Scientist: How does a binder grip a surface where charged and polar groups, many of them acidic, lie among methionine and aromatic side chains? That is the problem at this site on the N-acetyltransferase 9-like protein of Nematostella vectensis. The binder is a nanobody, and both chains are numbered sequentially.

The target: MKINSEVALVGNQIILVPYKEKHVPRYHEWMQSPELLEQTASERLMLQQEYDMQQSWLNDENKCTFIVLDKQKWNDNGNNEIESMAGDVNLFFNDPDDLHVAEIEIMIAEPSSRGRGLGKEALLIMMSYGISKLHVNRFTAKIGHDNEPSLSLFNKLGFTKISESEVFKEVTLKFDSNNFTNLTADVTELHYPIKTQA

The starting nanobody: QLQLVESGGGLVQAGGSLRLSCTASGSAEIMGWFRQGPGKEREFVAYIFVAIGVTYYADSVKGRFTISRDNAKNTLYLQMNSLKSEDTAVYYCAARGYGRRYFDVWGKGTRVTVSS

Here is the predicted structure of the unmutated complex.
Amino acid sequence: MKINSEVALVGNQIILVPYKEKHVPRYHEWMQSPELLEQTASERLMLQQEYDMQQSWLNDENKCTFIVLDKQKWNDNGNNEIESMAGDVNLFFNDPDDLHVAEIEIMIAEPSSRGRGLGKEALLIMMSYGISKLHVNRFTAKIGHDNEPSLSLFNKLGFTKISESEVFKEVTLKFDSNNFTNLTADVTELHYPIKTQA
Amino acid sequence: QLQLVESGGGLVQAGGSLRLSCTASGSAEIMGWFRQGPGKEREFVAYIFVAIGVTYYADSVKGRFTISRDNAKNTLYLQMNSLKSEDTAVYYCAARGYGRRYFDVWGKGTRVTVSS
Repeated sequence: MKINSEVALVGNQIILVPYKEKHVPRYHEWMQSPELLEQTASERLMLQQEYDMQQSWLNDENKCTFIVLDKQKWNDNGNNEIESMAGDVNLFFNDPDDLHVAEIEIMIAEPSSRGRGLGKEALLIMMSYGISKLHVNRFTAKIGHDNEPSLSLFNKLGFTKISESEVFKEVTLKFDSNNFTNLTADVTELHYPIKTQA
Repeated sequence: QLQLVESGGGLVQAGGSLRLSCTASGSAEIMGWFRQGPGKEREFVAYIFVAIGVTYYADSVKGRFTISRDNAKNTLYLQMNSLKSEDTAVYYCAARGYGRRYFDVWGKGTRVTVSS
């Protein structure tokens, strides 16, 4: 999505940055993992196809993508953006009849960035951005039946079950944006690229 | 819900041409064509990245087939030239919707028969 292509969102433990060509090699490394491909329902791509997918996402108004940076790594590695990459967070506008409904998806791909609440903060910041900037009034999430960590996380955020697919072995959850007032997201919006001392 | 409807199949002589169409009821991230010949598994033919127009082809059809899309009509095309008997198959329109990482929406197919 072009709207977020020059925006960085700085939280307490994470930085959300736009998905750019420079991120593609590391993203492609993540997509070589059979576990991550299965968990994200992703198809293996060749490197050139991954670059084309990045351009497709940038130029598609139905998909908003941020790369999640681990802020501790960012602070400890001299602001090396690529070495700080932890995962991504996405909004998808799947309903042509309701442009205010978005599906939200989170992946923390780097093992050293898991288990520290980075996924929770990424979801909160993305939901806040979606409400204020993209006028989202309802979020949906599709989560595998056996993905208890994600089910627990989304339930704790106030998502509730609306349907289930036996064919895909997944549940669909929802969150009404009016309920976001019960949540907090401490975020500072900056211009991307983030200026650091060269 | 995204739906795909193919048309344009039929009988054609070897060396001939045929154009398949697929009308979509909604948006997709990737659209493409697959085919299943007699006694064969379903195989990839071509796909297009909808937002940027970048295309990919199976080696067996490269240079003979062209995938294209009319954004205004939300219609995918497959122009098939220099047809061979081995191109005889049921051709399926398929799409990868948002939030999915595989082709999850399929048309019912259209039959193409290439006679010698």

Colleague: The structures and binding effects here are all computed predictions, not measurements. At the start, binder E29, Y47, F49, A51, I52 and Y56 meet a mostly helical stretch of the target from Q49 to K63. The binder's CDR3 loop uses Y98, R100, R101 and Y102 to reach nearby loops and strands.

Scientist: Is the R101K variant predicted to bind less or more avidly than the start?

Colleague: About equally, so the start remains the current lead. Arginine makes backbone hydrogen bonds with target A41 and E43 and rests against S42 and W57. Lysine keeps the A41 bond, leaves W57 and forms a salt bridge with target E38, apparently an even trade.

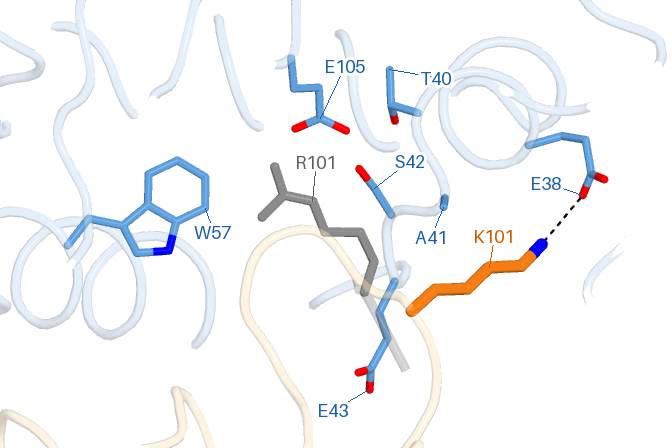
R101K near target E38, A41, E43 and W57, with the old side chain gray, the new one orange and target residues blue. Throughout, dashed lines are the polar contacts of just the one model drawn; some don't hold up in repeat predictions, and the text doesn't count them.

Scientist: Is it correct to say that R96E+R101Y outperforms the current lead in predicted binding?

Colleague: No, it is predicted to underperform. R96 only grazes target E43 and M53, and glutamate finds no lasting partner. Tyrosine lies against target S42, E43, M53 and W57 but loses the backbone bond to E43. Either mutation could be responsible.

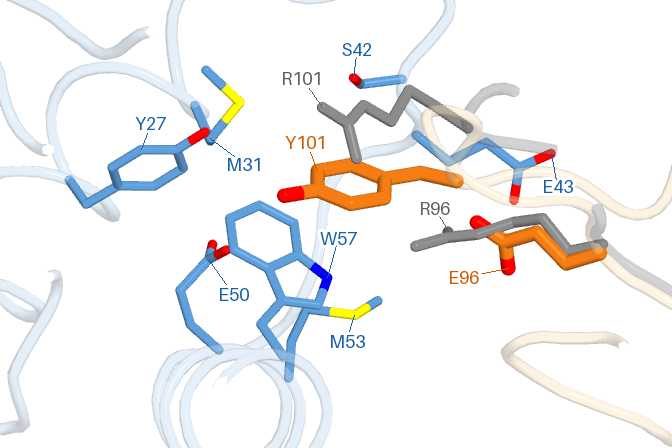
R96E+R101Y with target S42, E43, M53 and W57.

Scientist: Is the modelled interaction likely to be reinforced by E29L+I52N?

Colleague: No, likely undermined, and severely. Leucine cannot reproduce E29's hydrogen bond to target W57 or its salt bridge with K63. Asparagine puts a polar amide where I52 lies along target D52, Q55, S56 and N59. The variant has no reliable placement, and the two effects cannot be separated.

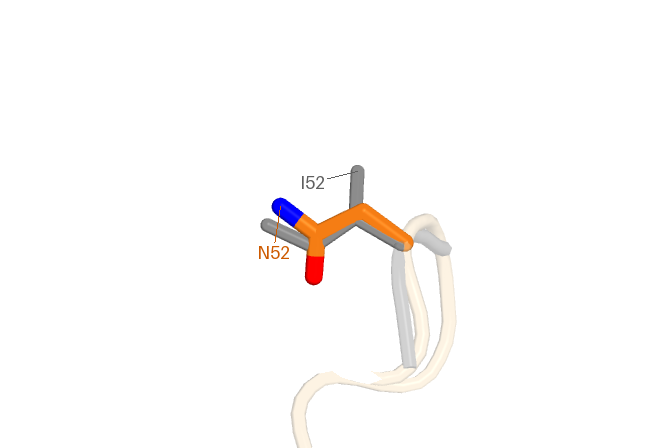
I52N, with the previous binder laid onto the new pose.

Scientist: True or false: R100P+R101F changes predicted binding very little.

Colleague: False; predicted binding deteriorates greatly, and the pose becomes uncertain. Proline removes the charge that pairs R100 with target E170. It may also constrain the loop where R101's backbone bonds to target A41 and E43, though phenylalanine could share the blame.

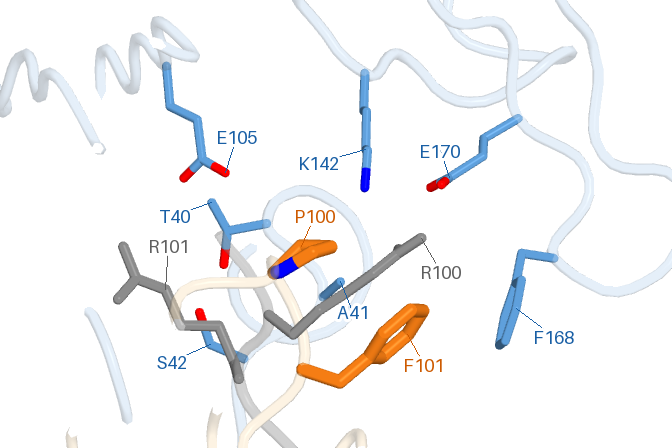
R100P+R101F with target A41, S42, K142 and E170.

Scientist: Does R101M reduce computed binding?

Colleague: Yes, it is computed to reduce it. Methionine settles against target M31 and L36, and the backbone bonds to A41 and E43 disappear. The hydrophobic side chain may draw the loop away from those partners.

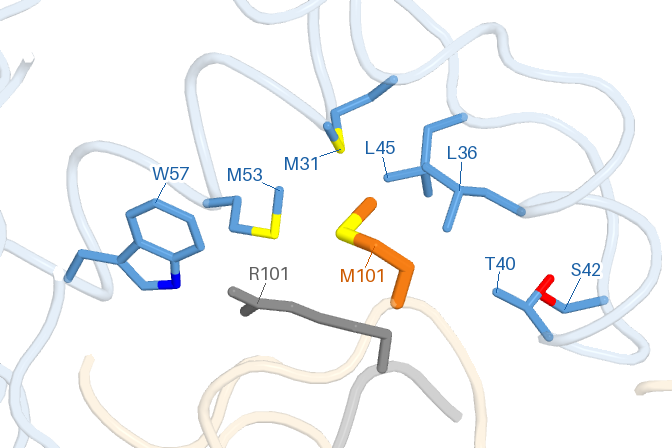
R101M with target M31, L36, S42 and W57.

Scientist: Is it true that A51V would leave predicted binding unaffected?

Colleague: No, predicted binding would rise slightly, and this becomes the current lead. Alanine touches target S56 and D60, whereas valine touches N59 and D60 at the end of the helix. Its extra methyl groups may fit there a little more closely.

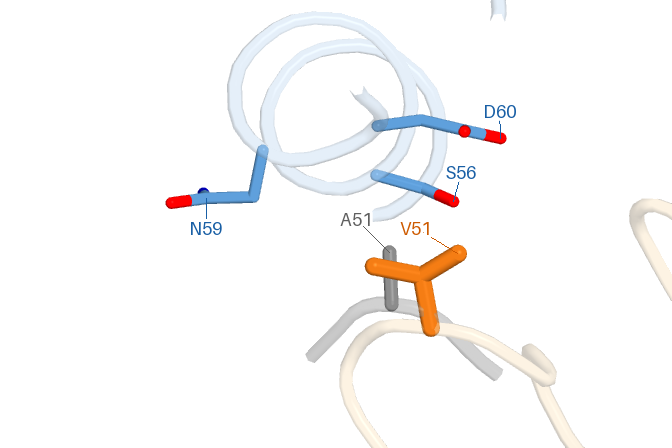
A51V with target S56, N59 and D60.

Scientist: With Y102Q added, is the nanobody expected to bind less or more avidly?

Colleague: Slightly more avidly in the prediction, so Q102 joins V51 in the current lead. Tyrosine sits against target A41, S42 and E43, while glutamine merely brushes Q39. Binder Y98 gains contact with target K63, and binder R101 loses target S42. These contacts do not readily explain the gain.

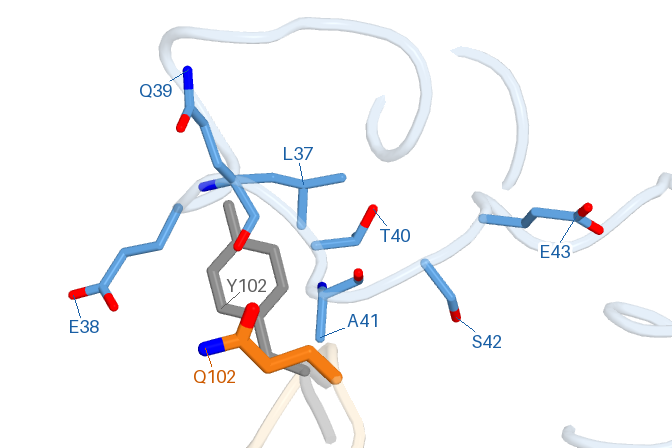
Y102Q with target Q39, A41, S42 and E43.

Scientist: Would it be correct to expect E29D+Q102Y to outperform the current lead?

Colleague: No, it is expected to underperform by a wide margin. Aspartate keeps the hydrogen bond to target W57 but loses the salt bridge with K63, while tyrosine meets target T40 and S42. Since tyrosine was only slightly inferior before, suspicion falls on aspartate, which is one carbon shorter than glutamate and may not reach both partners.

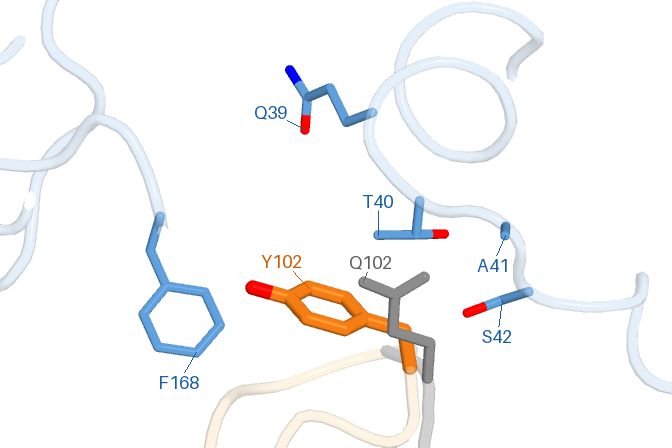
Q102Y with target T40, A41, S42 and F168.

Scientist: Is I52A likely to reinforce the modelled interaction?

Colleague: No, the modelled interaction is badly undermined. Isoleucine spans target D52, Q55 and S56, and with alanine the nanobody cannot be placed with confidence. Even polar helix residues offer carbon surfaces, and a lone methyl group probably covers too little of them.

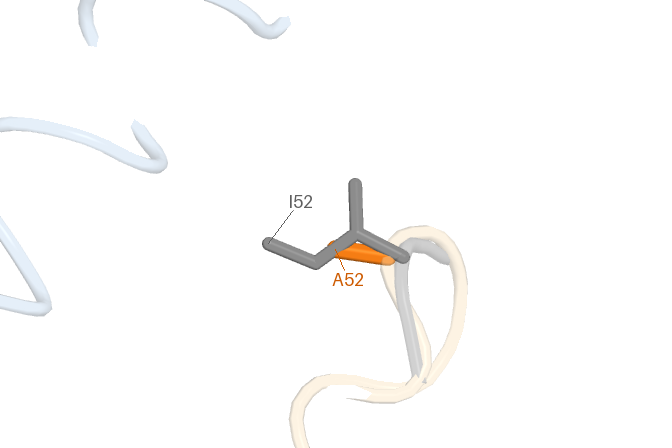
I52A, with the previous binder superimposed on the new pose.

Scientist: True or false: compared with the current lead, G97R+Y98R changes computed binding very little.

Colleague: False; computed binding improves, and both mutations are carried forward. Y98 hydrogen-bonds to target D60. R98 makes a salt bridge with it, stays against target N62 and F92, and adds a backbone hydrogen bond to N94. G97 has no stable contact, and R97 sits near the like charge of target K142. Position 98 looks the likelier contributor, but this pair alone cannot establish that.

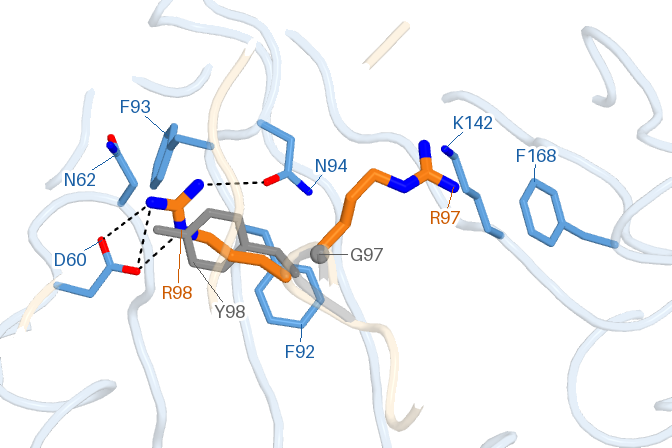
G97R+Y98R with target D60, N62, F92, N94 and K142.

Scientist: Does I52A reduce predicted binding in this new background?

Colleague: Yes, predicted binding falls sharply. This time the contacts can be read: alanine retains target S56 but gives up D52 and Q55. That supports the idea that position 52 needs enough bulk to span neighbouring turns of the helix.

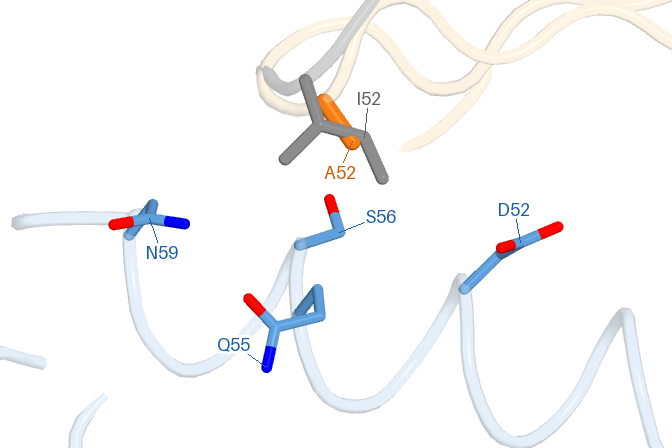
I52A with target D52, Q55, S56 and N59.

Scientist: Is it true that R97L would leave modelled binding unaffected?

Colleague: Yes, essentially unaffected as modelled, so R97 stays. Leucine removes the positive charge near target K142 but finds no steady partner. Elsewhere, binder I30 gains contact with target M53, and binder R98 loses its bond to target N94. Arginine at 97 appears dispensable.

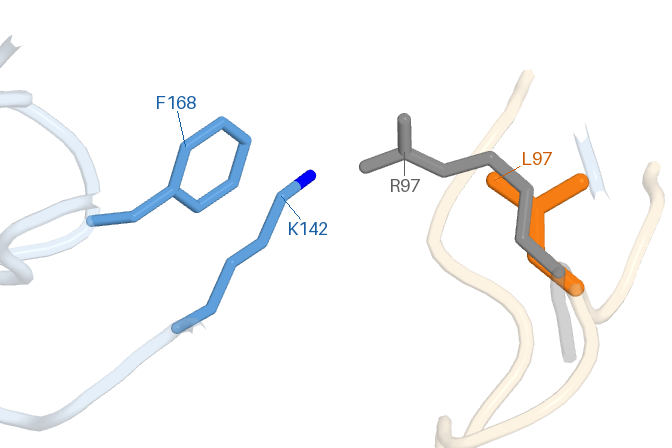
R97L with target K142 and F168.

Scientist: Is the R101S variant predicted to bind less or more avidly than the current lead?

Colleague: About equally, and R101 is retained. In this background arginine hydrogen-bonds to target Y27 and E43 and pairs with D88, while serine only skims target S33. Binder F34 and F44 pick up target Q39, which might compensate, but the contacts do not fully explain the tolerance. Positive charge seems optional at 101, since serine passes as lysine did, although methionine did not.

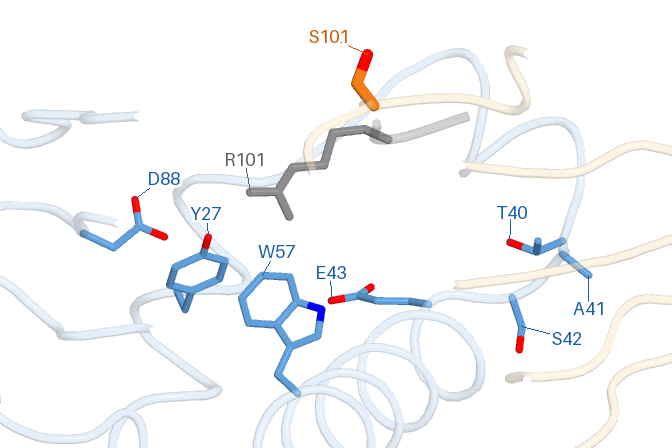
R101S with target Y27, S42, E43 and D88.

Scientist: Is it correct to say that E29F outperforms the current lead in computed binding?

Colleague: No, it is computed to do far worse, with no dependable pose. Glutamate touches target M53, accepts a hydrogen bond from W57 and pairs with K63. Phenylalanine can make neither polar interaction and adds bulk. Together with the leucine and aspartate variants, this suggests that both charge and reach matter.

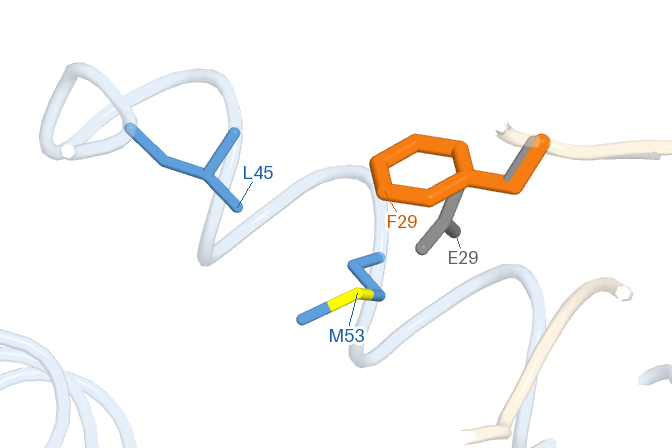
E29F with target L45 and M53, the previous binder laid onto the new pose.

Scientist: Is the predicted interaction likely to be reinforced by R98Y?

Colleague: No, likely undermined. Tyrosine lies against target D60, N62, K63, F92 and N94, but offers D60 a hydrogen bond in place of a salt bridge. Binder E29 also loses its bridge to target K63. Because R97 is unchanged, this reversal isolates a benefit of R98, plausibly its charge pairing.

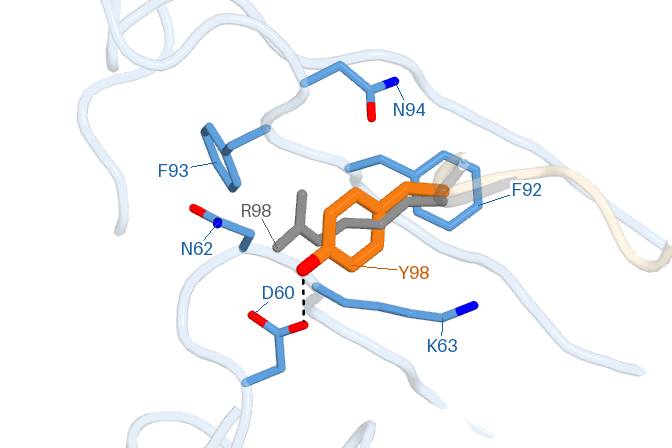
R98Y with target D60, N62, K63, F92 and N94.

Scientist: True or false: Y56N+R100Y makes very little difference to expected binding.

Colleague: False; expected binding deteriorates. Asparagine preserves Y56's hydrogen bond to target D52 but not the ring's packing against Q49 and D52. Tyrosine at 100 hardly reaches target E170, where arginine makes a salt bridge. The pose also moves, so neither mutation can be singled out.

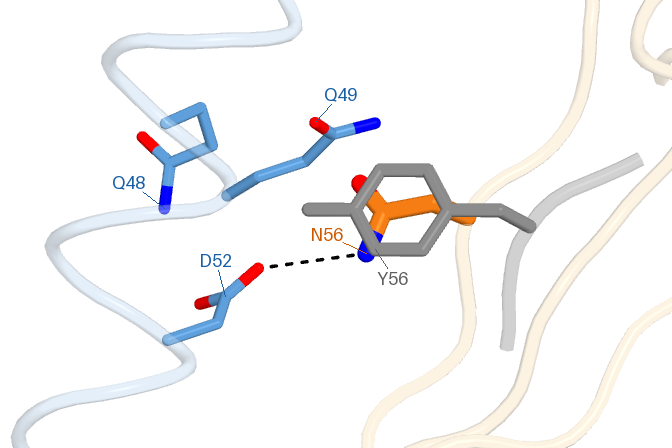
Y56N with target Q48, Q49 and D52.

Scientist: Does V51A reduce predicted binding?

Colleague: No, predicted binding holds, and the current lead keeps valine. Alanine touches target S56 and N59 instead of N59 and D60, and binder I52 extends to target N59. Valine's small earlier advantage is not evident in this background.

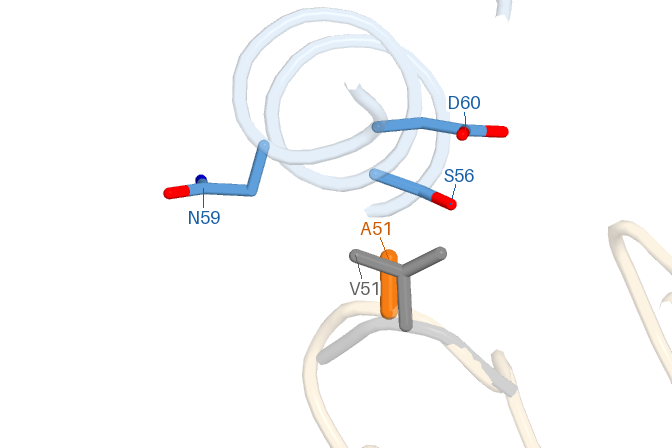
V51A with target S56, N59 and D60.

Scientist: Is it true that V51S+G99F would leave computed binding unaffected?

Colleague: No, computed binding would drop steeply. Serine gives up valine's contact with target D60 and hydrogen-bonds to S56. G99 lies lightly against target K63, F92 and E105, whereas phenylalanine presses on L45 and M53. The nanobody shifts, breaking the bridge from its E29 to target K63. A ring in place of flexible glycine may force that movement, but serine is not tested alone.

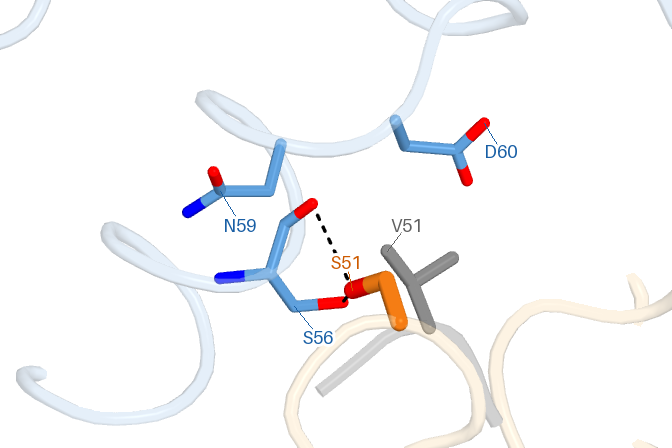
V51S with target S56, N59 and D60.

Scientist: Which design comes out best overall?

Colleague: The one carrying A51V+G97R+Y98R+Y102Q. It is predicted to bind far better than the start, and its interface is modelled with confidence.

Its sequence: QLQLVESGGGLVQAGGSLRLSCTASGSAEIMGWFRQGPGKEREFVAYIFVVIGVTYYADSVKGRFTISRDNAKNTLYLQMNSLKSEDTAVYYCAARRRGRRQFDVWGKGTRVTVSS

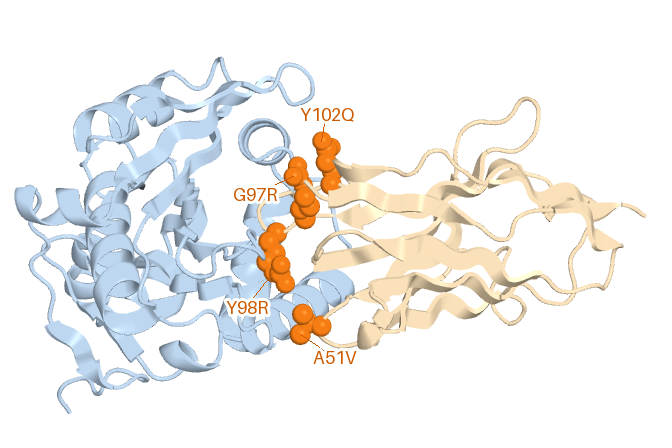
The final complex, with the target pale blue, the binder pale orange and side chains that differ from the start as orange spheres.

Scientist: What does this target want from a binder?

Colleague: The predictions favor three anchors: glutamate at binder position 29 to reach target W57 and K63, a substantial hydrophobic side chain such as isoleucine at 52 to lie across the helix, and arginine at 98 to pair with target D60. They also favor keeping binder Y56, G99 and R100, although that evidence comes only from paired mutations.

Other binder positions allow more freedom. Alanine or valine serves at 51, arginine or leucine at 97, and arginine, lysine or serine at 101, while glutamine has a slight edge over tyrosine at 102. The predictions argue against shortening or neutralizing the acid at 29, trimming 52, or putting methionine at 101, and they give no support to aromatic rings there. New contacts seem to be poor compensation when they come at the expense of an anchor.